Side-chain changes in a nanobody against a mango lipid-transfer protein

The starting design is a 126-residue nanobody modelled against a non-specific lipid-transfer protein-like sequence from mango, Mangifera indica. Every structure and binding effect here, however plausible, is computed rather than measured.

Target: MNRLIGLLTILAFLTRPALTAPSCSTVKQQLVPCLGFIKDITDRPSDSCCSGTKEIGDQTKTQGDRQAICECLKNILAVAGTYDKNRIPQIPKTCGVPISLPPIDSSTDCSEAITEYVF

Starting nanobody: EVQLVESGGGLVQPGGSLRLSCAASGRTSRIEVMAWFRQAPGQEREFVAGIDFGFGAPLYADSVRGRFTNSRDNSKNTLYLQMNSLRAEDTAVYYCAARLPSRDRNIPGLRRLSYWGQGTLVTVSS

The predicted pose of the binder on its target:
Amino acid sequence: MNRLIGLLTILAFLTRPALTAPSCSTVKQQLVPCLGFIKDITDRPSDSCCSGTKEIGDQTKTQGDRQAICECLKNILAVAGTYDKNRIPQIPKTCGVPISLPPIDSSTDCSEAITEYVF
Amino acid sequence: EVQLVESGGGLVQPGGSLRLSCAASGRTSRIEVMAWFRQAPGQEREFVAGIDFGFGAPLYADSVRGRFTNSRDNSKNTLYLQMNSLRAEDTAVYYCAARLPSRDRNIPGLRRLSYWGQGTLVTVSS
Repeated sequence: MNRLIGLLTILAFLTRPALTAPSCSTVKQQLVPCLGFIKDITDRPSDSCCSGTKEIGDQTKTQGDRQAICECLKNILAVAGTYDKNRIPQIPKTCGVPISLPPIDSSTDCSEAITEYVF
Repeated sequence: EVQLVESGGGLVQPGGSLRLSCAASGRTSRIEVMAWFRQAPGQEREFVAGIDFGFGAPLYADSVRGRFTNSRDNSKNTLYLQMNSLRAEDTAVYYCAARLPSRDRNIPGLRRLSYWGQGTLVTVSS
């Protein structure tokens, strides 16, 4: 009885969409605080930028997840105006998030763009 | 080629509110970022709030998020900073700054807000 109830509870967790990549609107919302840094307005990512980066990193487990996030970032940044793409890789390093981001612009090949970075 | 004039500073009690204005004149159609910075005595200048005209989203320092709101008027020549729930640590000279598109991509870290106003003093004291 208790093992069957526990299996149903575990199955309910496994059927929740908590393991899918976040939507592009969620990625945008979480990473908007990083714009000040990548646009060279501030010298460091804010705490809000780091928190958003960690949240996205925690939800990015497969190569398909990484590729979807990279494509999403390309689209978000296409309307961002002038920014320093070389600041993008600095964000996870500075924030202590174990992912590696390339510089991202319209020419970025997202099929190989994001790998796990263990600090 | 762009001039920025701040106004609206003054003396206010803790918990009070002020609204700062930054009027831009000159070649304002090329401005891509407008921002507020502040500098307290003995402190480095720090970012407070800004808006990127291409992306359109407001940007805030963590210390002011939820208390300060920036906005633009319909002409897009004036940036406002509504400051609520003011605290003594908000005491500073507040500067408006603007960036036009960078034309020198060979210099890394071009964070240049190339145009700066003269500042307006905000004092939060009982």

Numbering is sequential along each chain, with no antibody scheme. The binder's CDR2 lies against the target's helices, where Phe55 meets target Lys28, Val32, Leu35, Ile76 and Val79, and Asp52 forms a salt bridge with target Lys39. Glu32 in CDR1 hydrogen-bonds to target Thr82, CDR3 touches target Lys39 and Asp40, and the framework reaches target Ile41, Thr42 and Ser46 to Ser48. Each trial alters the running best, initially this design, and is compared with it.

As for Phe55Tyr, the binder is predicted to bind about as well as before. The phenylalanine rests in a largely hydrophobic patch and makes a backbone hydrogen bond with target Val79, whereas tyrosine touches only target Leu35 and Ala80. The contacts do not explain why this costs so little. Phe55 stays.

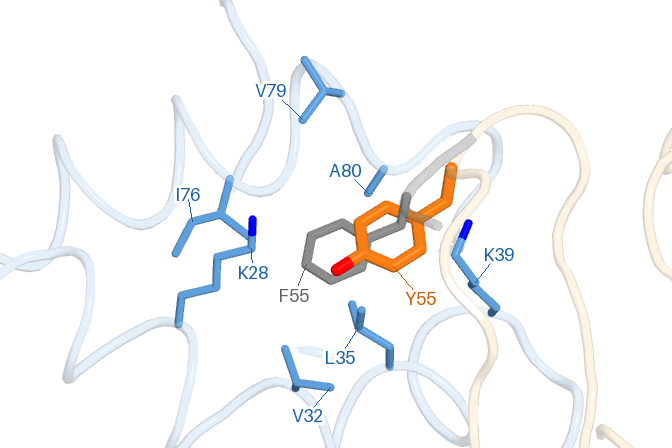
Phe55Tyr near target Leu35, Val79 and Ala80, with the old side chain gray, the new one orange and target residues blue. The close-ups each come from a single predicted structure, whose polar contacts are dashed; the text goes by what most predictions agree on, which may be fewer bonds.

If Pro101Gln were made, binding would probably improve. Neither residue keeps steady contact with the target, but nearby in CDR3, Arg105 gains hydrogen bonds to the backbone of target Ala78 and Tyr83. Proline restricts a backbone, so removing it may let the loop settle against the target. This becomes the running best.

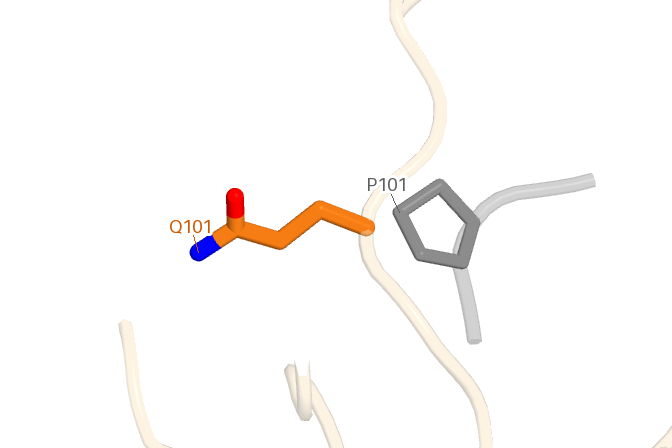
Pro101Gln, with no target residue close enough to be drawn.

The predicted effect of Glu32Gln, Gly54Ala and Arg105Asn together is neutral. Gln32 gives up the salt bridge that Glu32 now makes with target Lys39, but still touches that lysine and bonds to the backbone of target Thr82. Ala54 meets target Ala80. Asn105 loses the bond to target Ala78 while keeping the backbone pairing with target Tyr83, which needs no particular side chain. Gains and losses may cancel, and none of the changes is kept.

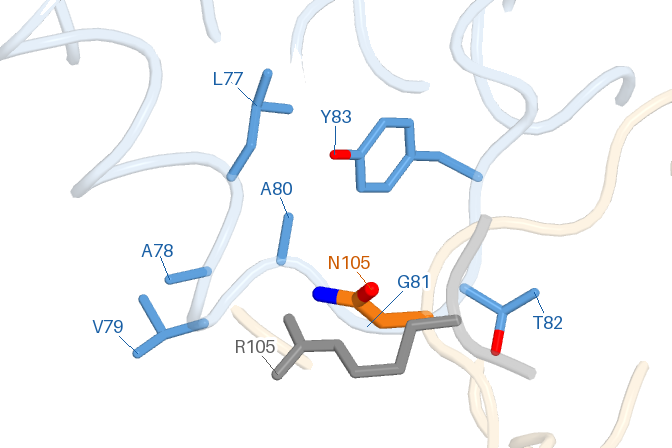
Arg105Asn beside the target stretch from Leu77 to Tyr83.

With Gly54Ser, Leu59Val and Gly109Pro, the modelled grip loosens. Ser54 reaches target Ala80, and Val59 adds target Val32 and Pro33 to its contact with Leu35. However, Pro109 loses glycine's backbone bond to target Asp84, and binder Arg105 lets go of target Ala78 and Tyr83. A disturbed CDR3 is a plausible cause, though no change is isolated. All are dropped.

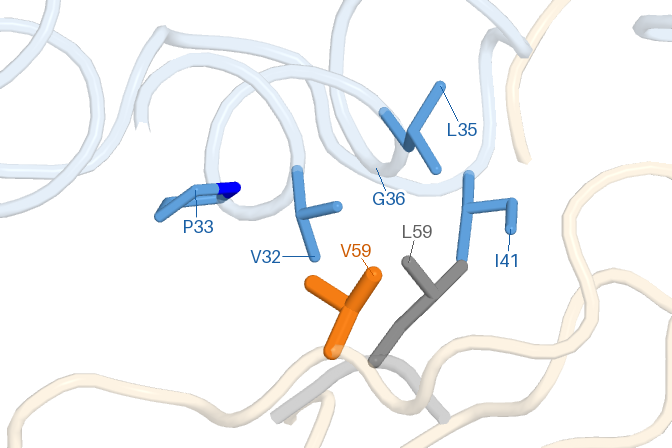
Leu59Val near target Val32, Pro33 and Leu35.

With Phe55Leu, the binder is expected to bind better. Leucine leaves target Lys28 and Val32, keeps Leu35, Ile76 and Ala80, and picks up Val79. Binder Val33 also gains contact with target Lys39, and binder Asp52 with target Leu35. A smaller hydrophobic side chain seems to fit this patch while letting its neighbors draw closer. Leu55 joins the running best.

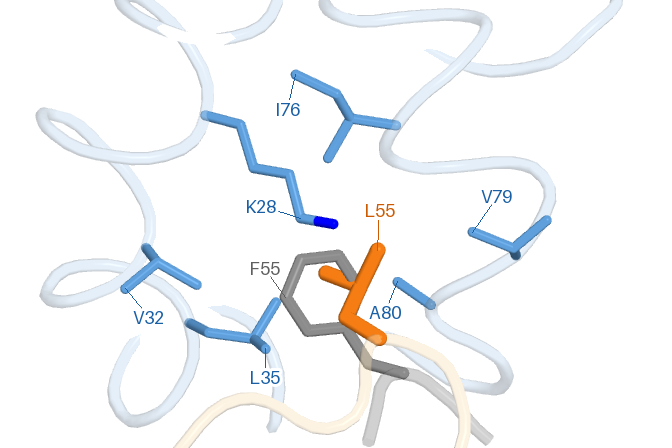
Phe55Leu among target Leu35, Ile76, Val79 and Ala80.

Making Glu32Tyr would probably compromise binding severely. Glutamate pairs with target Lys39 and hydrogen-bonds to both the side chain and backbone of target Thr82, while tyrosine only grazes them. Binder Arg105 and Ile107 also lose hydrogen bonds to the target's backbone. A bulky, uncharged ring appears ill-suited to this polar spot, and Glu32 stays.

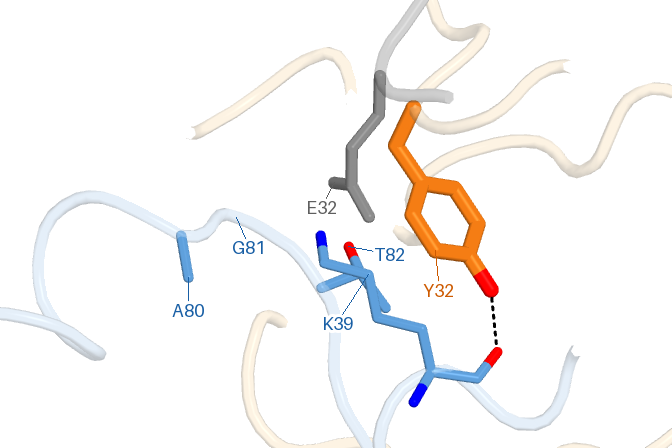
Glu32Tyr near target Lys39 and Thr82.

The computed effect of Val33Ser, Leu55Glu and Gly109Val is strongly detrimental. The variant cannot be placed reliably on the target, so its contacts are unknown. Previously, Val33 lay against target Lys39 and Ile41, Leu55 sat in the hydrophobic patch, and Gly109 bonded to target Asp84. Burying a charge at 55 would be costly, but any of the changes could be responsible. None is kept.

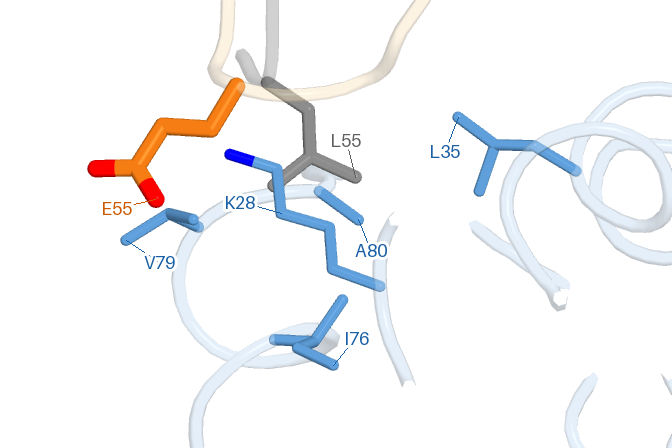
Leu55Glu, laid onto the earlier design's pose, near target Leu35, Ile76 and Val79.

The predicted grip of the Glu32Leu, Gly109Asp and Leu110Tyr variant loosens greatly. Leu32 touches target Thr82 but cannot make glutamate's salt bridge or side-chain hydrogen bonds. Asp109 loses the bond to target Asp84, and binder Arg105 no longer pairs with target Tyr83. New contacts from Tyr110 to target Asp84 and from binder Gln101 to target Thr82 apparently fail to compensate. The running best stands.

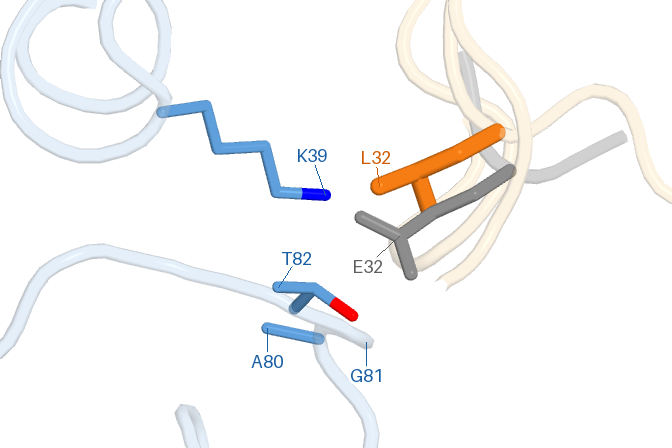
Glu32Leu near target Lys39, Gly81 and Thr82.

As for Asp52Glu, Asp104Glu and Arg105Lys, the binder ends up with better predicted binding. Glu52, a carbon longer, keeps the salt bridge to target Lys39 while reaching target Ala80 and the backbone of Gly81. Lys105 trades a bond to the backbone of target Leu77 for one to Ala80, retaining Ala78 and Tyr83. Backbone carbonyls at a helix end generally welcome a positive charge. Position 104 only brushes target Thr82 either way. The credit cannot be divided, and all three are carried forward.

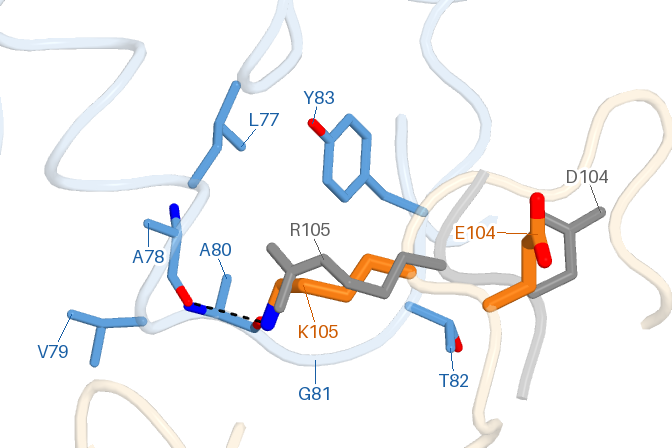
Arg105Lys and Asp104Glu beside target Ala78, Ala80, Thr82 and Tyr83.

If Glu32Asp, Gly56Asp and Ser102Gln were made, binding would likely improve. The shorter Asp32 holds the salt bridge to target Lys39 but releases Thr82, which now bonds to the backbone of Gln102. Binder Lys105 adds a bond to target Leu77, and position 56 has no lasting contact before or after. The benefit may come from CDR3 taking over the threonine, though no change is tested alone. All three enter the running best.

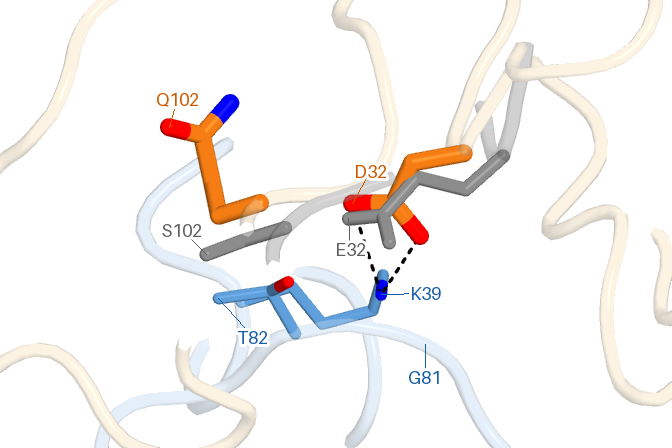
Glu32Asp and Ser102Gln near target Lys39, Gly81 and Thr82.

The effect of Asp32Asn, Gly54Glu and Gly109Asp is predicted to be very unfavorable. Asn32 resembles aspartate without the charge, and it loses hold of target Lys39 and Gly81. Glu54 lies against target Ala80 and Gly81, perhaps displacing binder Glu52, which loses both. Asp109 merely skims target Asp84, where like charges could repel. With several possible causes, the whole set is discarded.

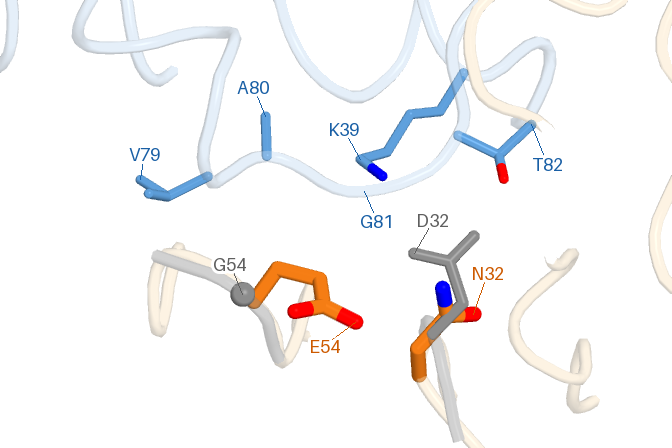
Gly54Glu and Asp32Asn near target Lys39, Ala80 and Gly81.

The modelled grip of the Ile107Val variant neither tightens nor loosens. Both residues rest on target Thr82 and pair with target Tyr83 through the backbone, so isoleucine's extra carbon seems to add little. Ile107 stays.

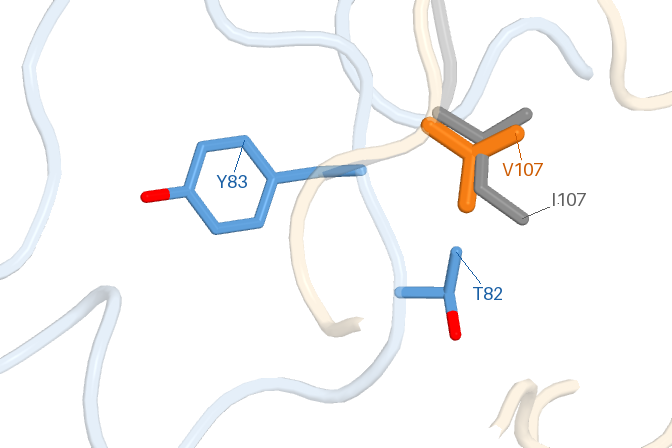
Ile107Val beside target Thr82 and Tyr83.

With Asp32Glu, Gly54Leu and Lys105Arg, predicted binding ends up much as before. Glu32 keeps the salt bridge and recovers hydrogen bonds to target Thr82. Leu54 meets target Ala80, while binder Glu52 again loses target Ala80 and Gly81. Arg105 holds target Ala78 and Tyr83 but gives up lysine's bonds to Leu77 and Ala80. These exchanges seem to balance, and the running best is unchanged.

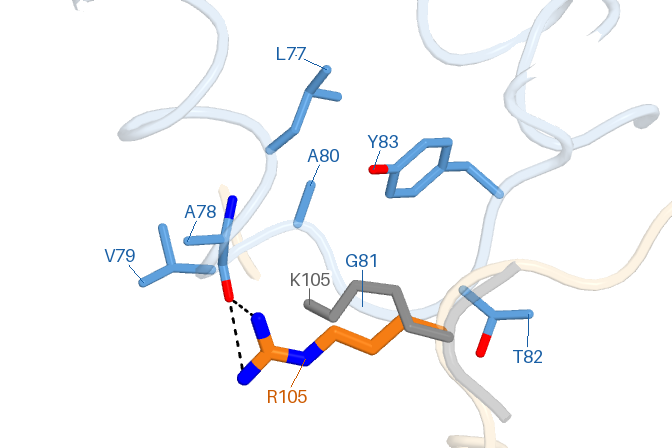
Lys105Arg beside target Leu77, Ala78, Ala80 and Tyr83.

Making Asp32Phe would probably weaken binding. The ring still touches target Gly81, but the salt bridge to Lys39 disappears, and neighboring binder Val33 loses target Lys39 and Ile41. As with tyrosine, bulk seems a poor substitute for a polar partner to the lysine. Asp32 stays.

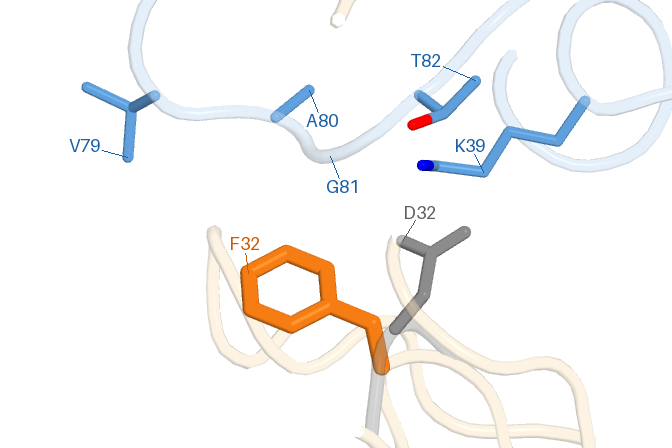
Asp32Phe near target Lys39 and Gly81.

The computed effect of Ile107Arg is neutral. Arginine no longer rests on target Thr82, yet the backbone pairing with target Tyr83 survives. Together with the valine result, this suggests that the position contributes mainly through its backbone. The change is not kept.

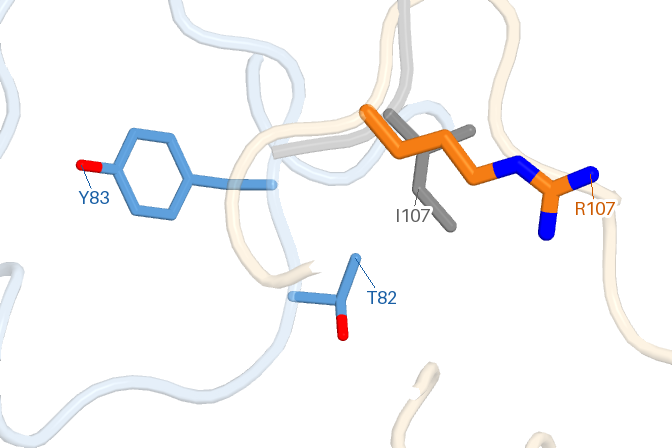
Ile107Arg beside target Thr82 and Tyr83.

With Asp32Ala, Pro58Leu and Gly109Asp, the predicted grip loosens. Ala32 loses target Lys39 and Gly81, Leu58 loses proline's faint touch on target Val32, and Asp109 trades its backbone bond for glancing contact with target Asp40 and Asp84. The missing salt bridge and an acid placed among acids are both plausible causes. None is carried forward.

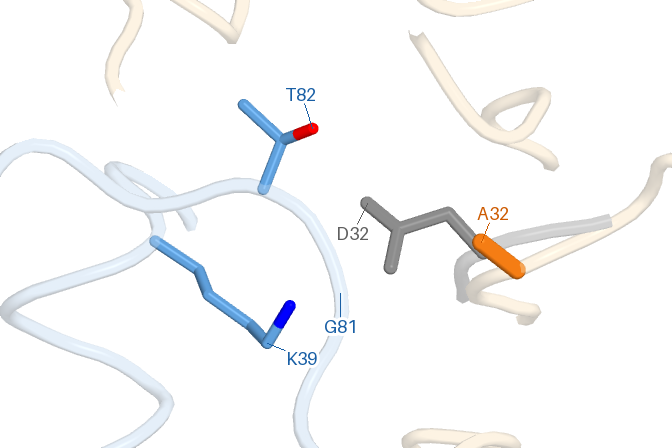
Asp32Ala near target Lys39, Gly81 and Thr82.

The best design overall carries Glu32Asp, Asp52Glu, Phe55Leu, Gly56Asp, Pro101Gln, Ser102Gln, Asp104Glu and Arg105Lys. It is predicted to bind far better than the start, with a confidently modelled interface.

Final nanobody: EVQLVESGGGLVQPGGSLRLSCAASGRTSRIDVMAWFRQAPGQEREFVAGIEFGLDAPLYADSVRGRFTNSRDNSKNTLYLQMNSLRAEDTAVYYCAARLQQREKNIPGLRRLSYWGQGTLVTVSS

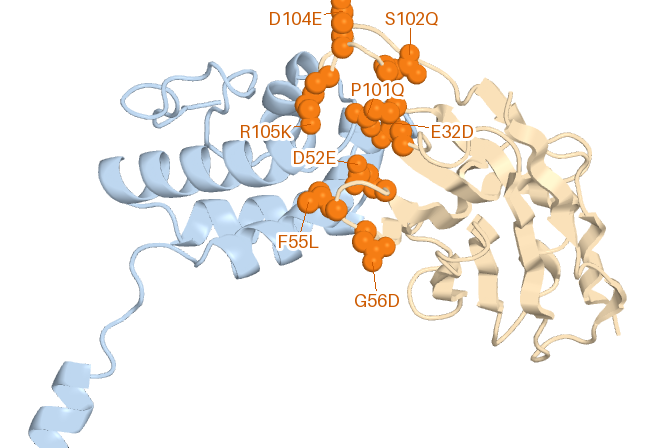
The whole final complex, with the target pale blue, the binder pale orange and side chains that differ from the start as orange spheres.

The predictions favor a binder that meets target Lys39 with acids at 32 and 52, and fills the patch of target Leu35, Ile76, Val79 and Ala80 with a modest hydrophobic residue at 55, leucine doing best. At 32, aspartate or glutamate serves and glutamine is tolerated in one combination, while aromatic rings fare poorly, as do the combinations containing leucine, asparagine or alanine. Binder Val33 and Phe47 cover target Ile41, and Asp62 and Arg65 hold the loop and helix around target Ser48, though these positions are little tested or untested.

The predictions also favor a CDR3 that hydrogen-bonds along the target from Leu77 to Lys85, with glutamine in place of proline at 101, lysine or arginine at 105, and backbone bonds from 102, 106, 107 and 109. The side chain at 107 is forgiving. Enlarging Gly54 brings no gain in the combinations tried, and Gly109 is safest left alone, since every variant replacing it is predicted to bind worse, although always alongside other changes.